# Side-chain substitutions in a nanobody designed against a four helix bundle protein

The target was a four helix bundle protein from the FCB group.

Target sequence: MNKSDFIEVLKQRTKQLAIDVIHMYDKIQKTDATRIIGRQLIRSVTSTAANYRATCIARSQKEFFSKISIVVEEADETLFWLEILKEANFASSETIDPLINETLEILKIMSKARKNAGNN

Starting nanobody, numbered sequentially along the chain: EVQLLESGGGLVQPGGSLRLSCAASGFTILIGFMSWVRQAPGKGPEWVSGIIAVFGVIYYADSVKGRFTISRDNSKNTLYLQMNSLRAEDTAVYYCARSRLGKVDSLDGIDYRGQGTLVTVSS

Co-folded model of the target and the binder:
Amino acid sequence: MNKSDFIEVLKQRTKQLAIDVIHMYDKIQKTDATRIIGRQLIRSVTSTAANYRATCIARSQKEFFSKISIVVEEADETLFWLEILKEANFASSETIDPLINETLEILKIMSKARKNAGNN
Amino acid sequence: EVQLLESGGGLVQPGGSLRLSCAASGFTILIGFMSWVRQAPGKGPEWVSGIIAVFGVIYYADSVKGRFTISRDNSKNTLYLQMNSLRAEDTAVYYCARSRLGKVDSLDGIDYRGQGTLVTVSS
């Protein structure tokens, strides 16, 4: 593949996931439970995107590993909250499964990079 | 502080092989956005291959795909370009390069380039 900008595409993917999660949350019924879950979910999914951008400007292997580890943790937390929303029946499978699937794919990519940066 | 030192160039007959090396210092190539660029006599620079090793991402220009292989050895902080089935049109000074902007599939964002190593493919 000769025209792919992997880094910029992944920046856009993580940002778009955050936007899609925000739009999904705006459309679900607001209860005490969904407000608490939603606050955590939006924090973690936006943090995933922001910390990935910070990872891209790391200047050492140690700095890269530290920052990508945060991305992995925030992506995993995002997956957890999405699963909670689905399993508690606050969002239909049609609405939430695409977000879960994209989050899982991002988590796999970031986990591979963390593993590669963590080789001692 | 950042230094890139290419080696391994020389004179080779068409169909032959060479392996270029690029010793890097001042940064770690594992997390770097690394590429090989070449410049033939009287022509502008041409991007050849790129790698983002930490993500397992590798790219090749169509003109070298299947003949050239980019790789690295993290323990030596060294980037390689294995060149097989060489042709007269591969004659160029080859440069190891680093990109600031994370682009490894073009000339964009290159912030360091070595002095180059000359590859001459001639019968």
């Amino acid at each position: 593949m000769n025209k792919s900008d992997f880094i910029e595409v992944l920046k856009q993917r993580t940002k778009q996931l955050a936007i899609d999660v925000i739009h999904m949350y705006d459309k679900i019924q607001k209860t005490d439970a969904t407000r608490i879950i939603g606050r955590q979910l939006i924090r973690s999914v936006t943090s995933t995107a922001a910390n990935y951008r910070a990872t891209c400007i790391a200047r050492s292997q140690k700095e890269f590993f530290s920052k990508i580890s945060i991305v992995v943790e925030e992506a995993d937390e995002t997956l957890f909250w999405l699963e909670i929303l689905k399993e508690a029946n606050f969002a239909s499978s049609e609405t939430i499964d695409p977000l879960i699937n994209e989050t899982l794919e991002i988590l796999k990519i970031m986990s591979k990079a963390r593993k590669n940066a963590g080789n001692n | 502080e950042v230094q890139l030192l290419e080696s391994g160039g020389g004179l080779v007959q068409p169909g032959g092989s060479l392996r270029l090396s690029c010793a890097a210092s001042g940064f770690t190539i594992l997390i770097g956005f690394m590429s090989w660029v070449r410049q033939a006599p009287g022509k502008g620079p041409e991007w050849v291959s790129g790698i983002i090793a930490v993500f397992g991402v590798i790219y090749y220009a169509d003109s070298v795909k299947g003949r050239f292989t980019i790789s690295r050895d993290n323990s030596k902080n060294t980037l390689y370009l294995q060149m097989n089935s060489l042709r007269a049109e591969d004659t160029a000074v080859y440069y190891c390069a680093r990109s600031r902007l994370g682009k490894v599939d073009s000339l964009d964002g290159i912030d360091y380039r070595g002095q180059g190593t000359l590859v001459t493919v001639s019968s």

All structures and binding outcomes described here were predicted by computation rather than measured.

## 1. G32F

Variant G32F, assessed against the target, showed a gain in predicted affinity and became the incumbent. Gly32, in CDR1, had made no persistent contact, whereas Phe32 lay against Arg59 in a target loop. Aromatic rings pair well with arginine, which may explain the gain. Binder Ile31 also reached Arg59, while binder Phe33 left target Ile7. One possible cost was that binder Arg98 and Arg100 now sat near the like charge of Arg59.

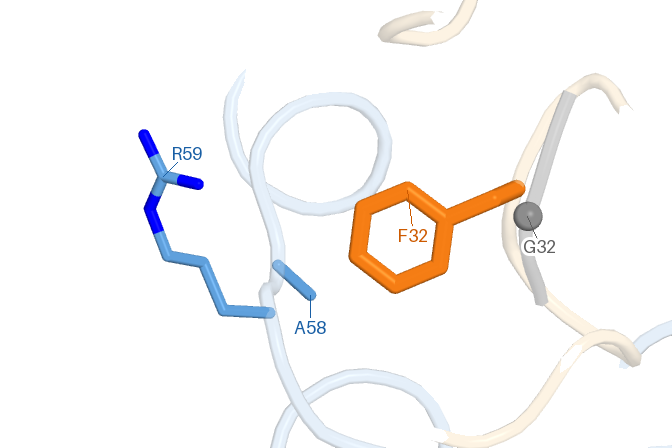
G32F, with the old side chain in gray, the new one in orange and target Ala58 and Arg59 in blue. Each close-up shows one of several predicted models, with close polar atoms joined by dashes; only those that persist from model to model count as bonds in the text.

## 2. R100T

Following R100T in CDR3, the nanobody was predicted to bind about as tightly as the incumbent, which was retained. Threonine removed a positive charge from the vicinity of target Arg59 but formed no lasting contact of its own. The apparent repulsion therefore seemed to cost little.

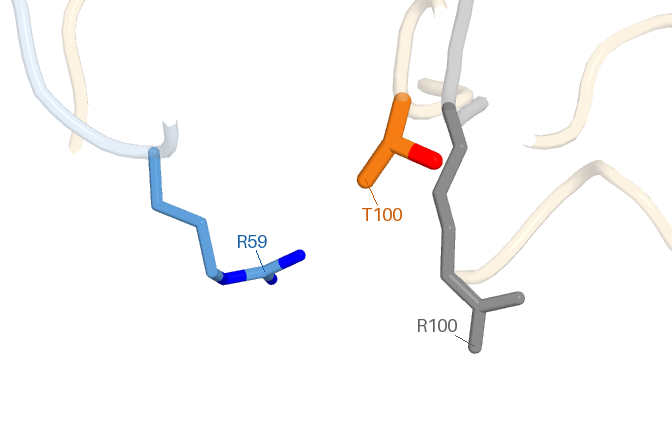
R100T, shown with target Arg59.

## 3. R100Y and L101F

When R100Y and L101F were made together in CDR3, predicted binding stayed about level, and neither was kept. Tyr100 removed the charge near target Arg59 without finding a partner. Leu101 had rested on target Ile7 and Cys56, whereas Phe101 only grazed Glu8. Elsewhere, binder Phe55 gained target Leu10. These changes may have offset one another, or each may have mattered little.

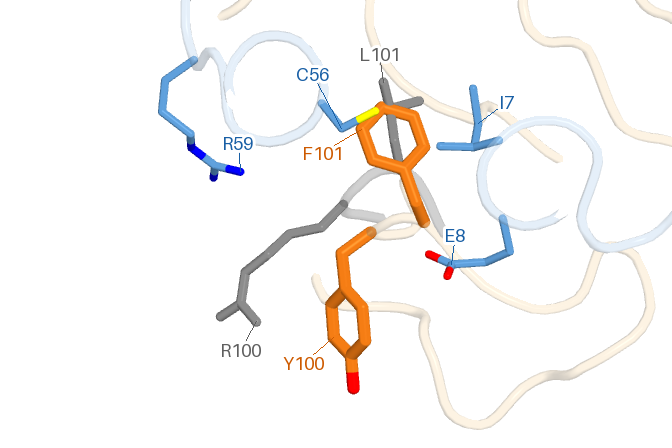
R100Y and L101F, with target Ile7, Glu8, Cys56 and Arg59.

## 4. L30S

For L30S in CDR1, the direction of predicted binding was downward, and the incumbent stood. Leu30 had packed against target Gln61, but the short, polar serine held no stable contact. Binder Ile31 also lost target Arg59, and binder Val54 lost target Ala113. The bulk of leucine probably helped to seat the neighbouring residues as well as covering Gln61.

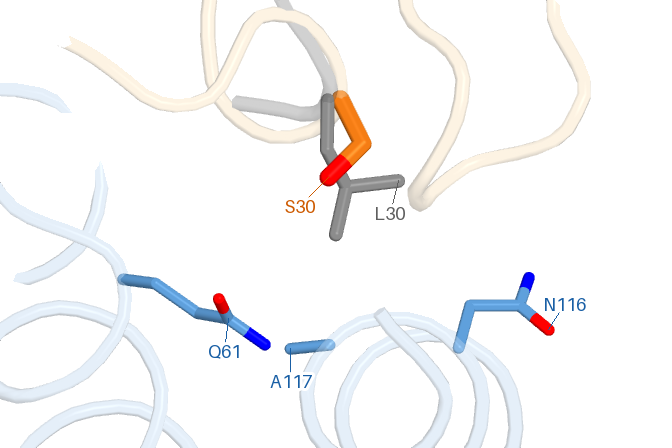
L30S, with target Gln61, Asn116 and Ala117.

## 5. V54L

V54L, applied to CDR2, yielded a far looser binder in the prediction and was discarded. Val54 had nestled among the target's helical residues Phe64, Ala113, Asn116 and Ala117, with its backbone hydrogen-bonded to Asn116. With leucine, the nanobody could not be placed reliably on the target, so no new contacts could be read. Since both residues are hydrophobic, a plausible cause was that the longer side chain did not fit.

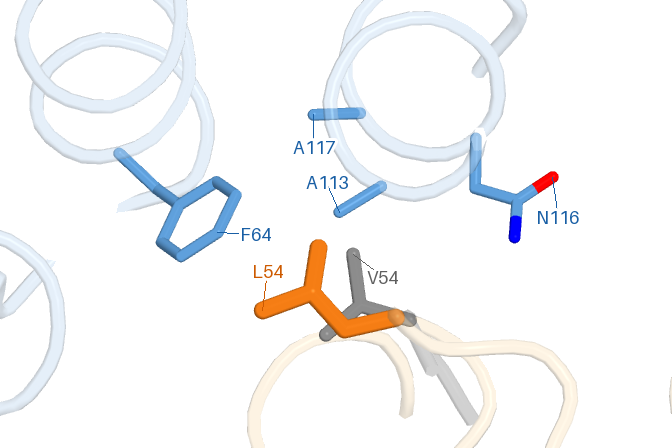
V54L, with target Phe64, Ala113, Asn116 and Ala117.

## 6. A53V

Predicted binding after A53V in CDR2 was worse than that of the incumbent, so alanine remained. Both residues only brushed target Asn116, and the differences lay elsewhere. Binder Phe55 exchanged target Phe64 for Leu10, binder Ile52 gained target Phe6, and binder Arg98 and Arg100 moved away from target Arg59. The added bulk may have shifted the loop without supplying a useful contact.

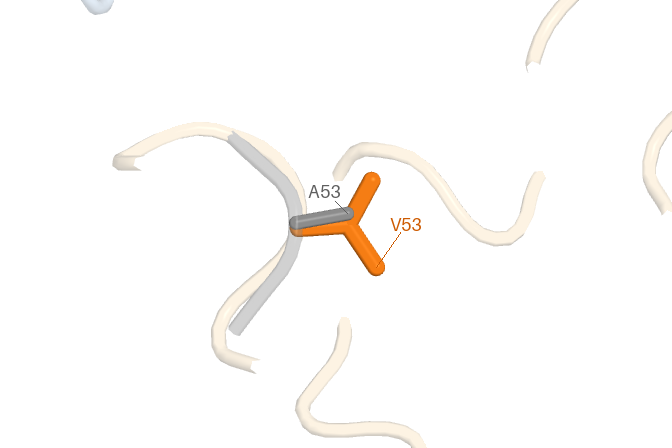
A53V, with no target residue near enough to be drawn.

## 7. F55V

Variant F55V showed a large loss in predicted affinity and was rejected. From CDR2, Phe55 had spanned target Phe6, Ile7, Tyr52, Phe64, Ile109 and Ala113, a largely hydrophobic surface formed by neighbouring helices. Valine retained only Phe6, and binder Arg98 also drew away from target Arg59. Hydrophobic character alone was apparently insufficient here without the reach and broad face of a ring.

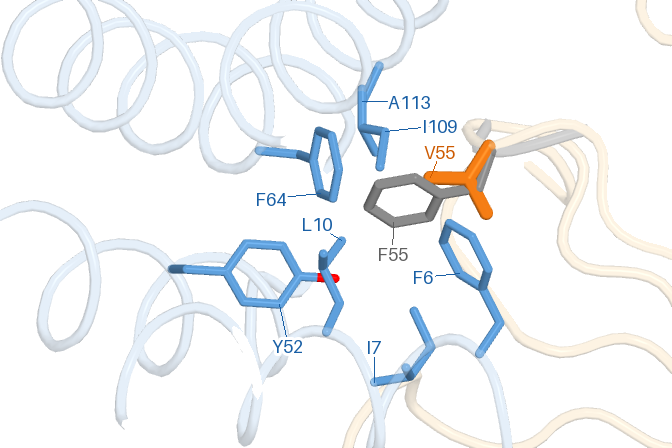
F55V, with target Phe6, Ile7, Leu10, Tyr52, Phe64, Ile109 and Ala113.

## 8. F32I

Following F32I in CDR1, the nanobody was expected to bind less tightly, and Phe32 was retained. Isoleucine did not maintain the packing against target Arg59, which binder Ile31 also lost. Binder Arg98 and Arg100 no longer lay near that arginine, and binder Phe55 gained target Leu10, but these changes did not compensate. Much of the effect of G32F was thus undone, suggesting that Arg59 was better served by a flat aromatic surface than by aliphatic bulk.

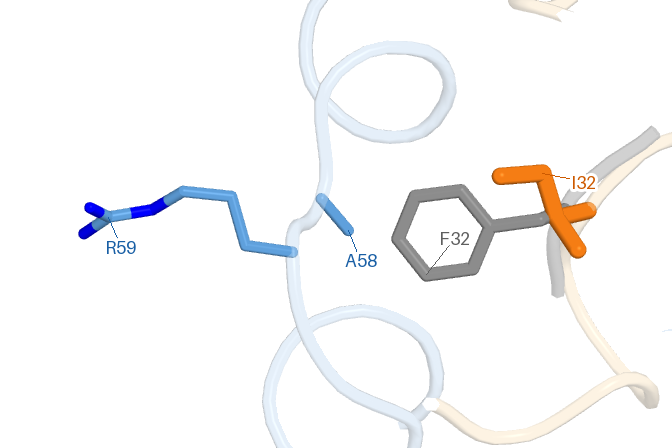
F32I, with target Ala58 and Arg59.

## 9. F55Y and V104Q

When F55Y in CDR2 was combined with V104Q in CDR3, computed binding was essentially unchanged, and the incumbent stayed. Tyr55 kept target Phe6, Tyr52 and Ala113 and hydrogen-bonded to Tyr52, but gave up Ile7, Phe64 and Ile109. Val104 had rested against target Asp5; Gln104 packed against Asp5 and Phe6 and hydrogen-bonded to Asp5 and the Phe6 backbone.

Binder Tyr59 lost its own bond to that backbone, binder Ile31 left target Gln61, and binder Ile52 gained Phe6. New polar contacts may have balanced those lost, although neither substitution was shown to be neutral alone.

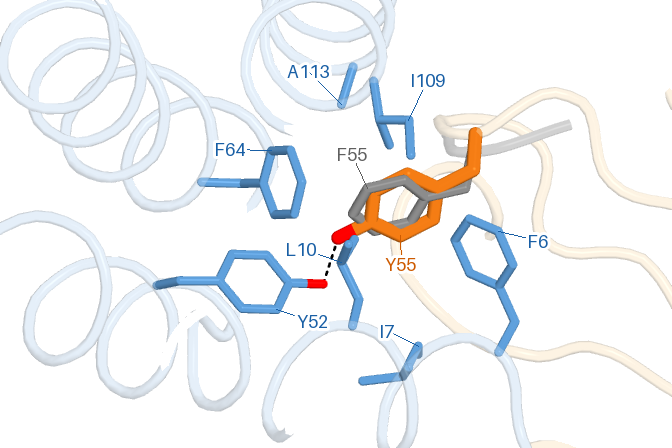
F55Y, with target Phe6, Ile7, Leu10, Tyr52, Phe64, Ile109 and Ala113.

## 10. A53Q

For A53Q in CDR2, predicted binding moved downward, and the substitution was dropped. Despite its length and hydrogen-bonding capacity, glutamine merely skimmed target Asn116, as alanine had, while binder Ile31 lost target Arg59. The contacts explained little, but the losses with both valine and glutamine suggested that this position suited a small residue.

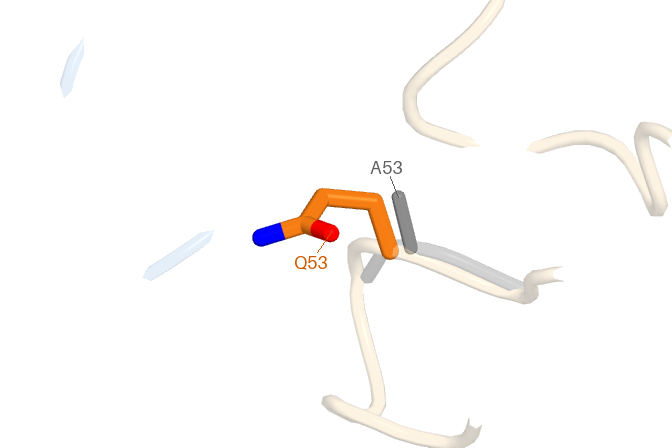
A53Q, with no target residue within drawing distance.

## 11. G102D

G102D, applied to CDR3, yielded a tighter predicted binder, which became the incumbent and also carried G32F. Gly102 had made only glancing contact with target Asp5, Ile7 and Glu8, whereas Asp102 packed against the helical residue Ile57. No salt bridge appeared, so the benefit may have come from this packing or from reduced loop flexibility rather than from charge.

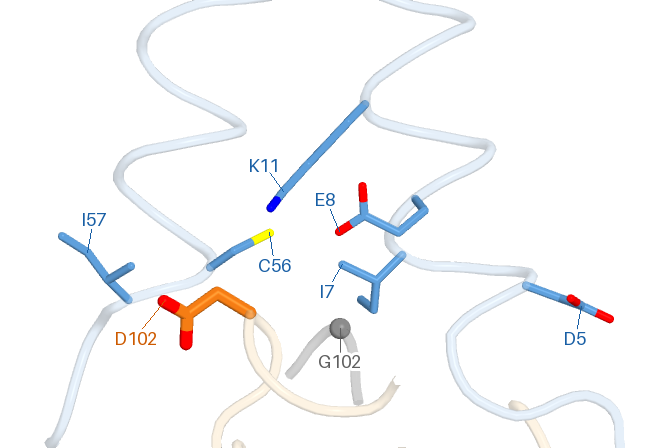
G102D, with target Asp5, Ile7, Glu8, Lys11, Cys56 and Ile57.

## 12. T28N and V54S

Modelled binding after T28N in CDR1 and V54S in CDR2 was worse than that of the incumbent, and both were set aside. Thr28 had packed against target Gln61, which Asn28 scarcely reached. Ser54 kept target Phe64 and the backbone hydrogen bond to Asn116, but lost valine's packing against Ala113, Asn116 and Ala117. Binder Leu30 shifted from Gln61 to Asn116 and Ala117. Reduced nonpolar contact at position 54 was a plausible cause, but its effect could not be separated from that of T28N.

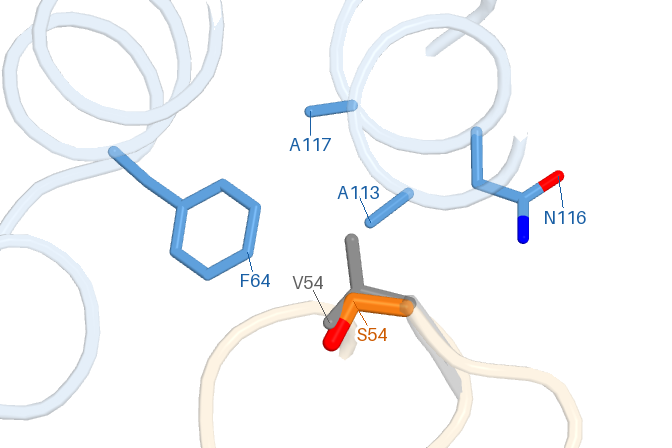
V54S, with target Phe64, Ala113, Asn116 and Ala117.

## 13. F33N

Variant F33N showed a large loss in computed affinity and was not carried forward. In the incumbent, Phe33 of CDR1 lay against target Lys3, while with asparagine no dependable arrangement of the complex emerged. So modest a contact did not readily explain the size of the loss. The ring may also have supported the nanobody's own binding loops, a role that a small polar residue would fill poorly.

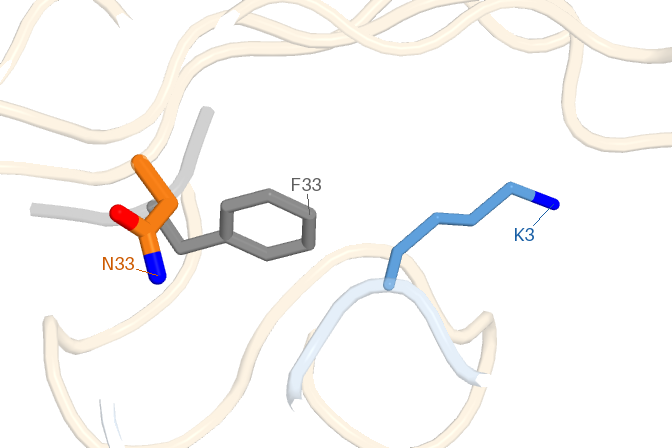
F33N, shown with target Lys3.

## 14. G56R

Following G56R in CDR2, the nanobody was predicted to bind about as well as the incumbent, which remained in place. Glycine had made no consistent contact, and arginine added a hydrogen bond to target Asn116. Any benefit may have been offset by the cost of ordering a long side chain or of bringing positive charge near target Lys112.

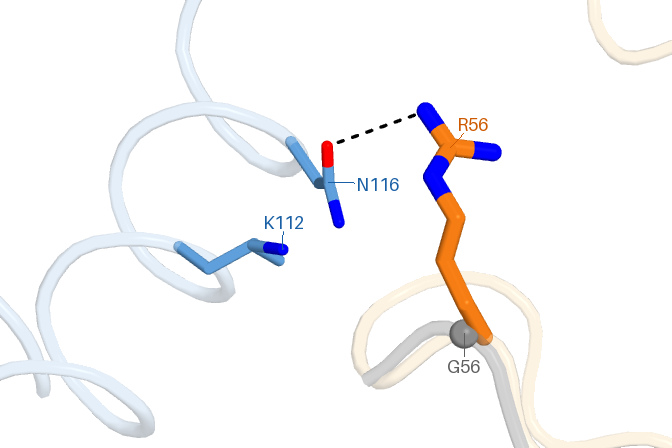
G56R, with target Lys112 and Asn116.

## 15. R100S and D102S

When R100S and D102S were introduced into CDR3, predicted binding held roughly steady, and neither was adopted. Ser100 shed the like charge near target Arg59 and lightly touched Cys56. Ser102 replaced aspartate's packing against target Ile57 with a hydrogen bond between its own backbone and that of Cys56. A negative charge at position 102 thus appeared dispensable, at least when Arg100 was removed as well.

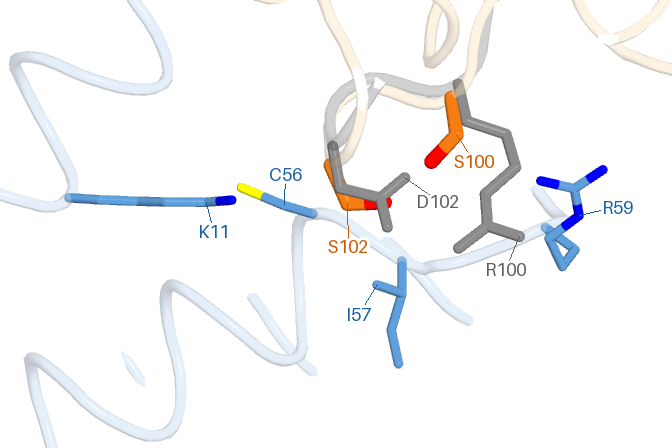
R100S and D102S, with target Lys11, Cys56, Ile57 and Arg59.

## 16. D102W

For D102W in CDR3, the predicted change in binding was downward, and Asp102 was kept. Tryptophan covered target Cys56 in addition to the Ile57 that aspartate had contacted. However, binder Phe32 lost its packing against target Arg59, and binder Arg98 also moved away from that residue. The bulky indole may have gained local contact at the expense of a more valuable one in CDR1.

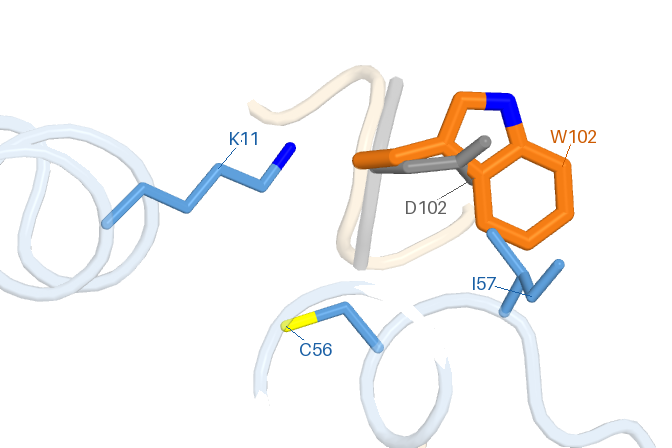
D102W, with target Lys11, Cys56 and Ile57.

## 17. I31V and G56E

I31V in CDR1 and G56E in CDR2, applied together, yielded a tighter predicted binder and a new incumbent. The shorter Val31 kept target Gln61 and Phe64 but relinquished Arg59 and Ser60. Where glycine had lacked a partner, Glu56 packed against target Lys112, formed a salt bridge with it and hydrogen-bonded to Asn116. Binder Leu101 also gained target Phe64, and the backbones of binder Asp102 and target Cys56 became hydrogen-bonded.

Arginine at position 56 had reached Asn116 without benefit, which made charge pairing with Lys112 a reasonable explanation. Neither substitution was tested alone, however, so the gain belonged to the pair.

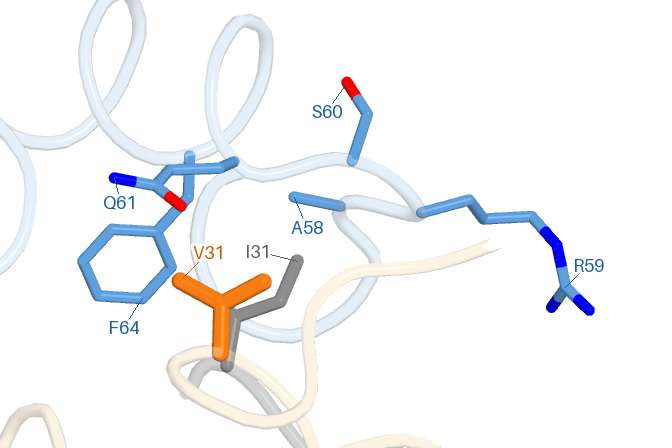
I31V, with target Ala58, Arg59, Ser60, Gln61 and Phe64.

## The final design and the target's preferences

The best design carried I31V, G32F, G56E and G102D. It was predicted to bind far better than the starting nanobody, and its interface was modelled with confidence.

Final sequence: EVQLLESGGGLVQPGGSLRLSCAASGFTILVFFMSWVRQAPGKGPEWVSGIIAVFEVIYYADSVKGRFTISRDNSKNTLYLQMNSLRAEDTAVYYCARSRLDKVDSLDGIDYRGQGTLVTVSS

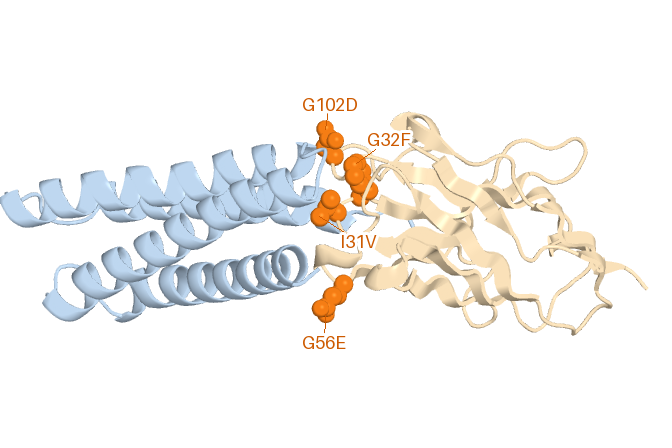
The whole final complex, with the target in pale blue, the binder in pale orange and side chains that differ from the start as orange spheres.

The predictions favored a hydrophobic centre in CDR2. At binder position 55, this meant an aromatic ring against target Phe6, Ile7, Phe64, Ile109 and Ala113. At position 54, it meant a compact valine among target Phe64, Ala113, Asn116 and Ala117, with a small alanine beside it at 53. In CDR1, they favored leucine at 30 against target Gln61, an aromatic ring at 32 against target Arg59, and retention of Phe33.

Around this centre, the predictions favored glutamate at binder position 56 opposite target Lys112, in combination with Val31, and a small polar residue at 102 beside target Cys56 and Ile57. Position 100 appeared tolerant, and removing its charge brought no evident advantage. The changes to avoid, on this computed evidence, were enlarging positions 53 or 54, shortening Leu30 to a polar residue, placing a bulky ring at 102, and removing the aromatic rings at 32, 33 or 55.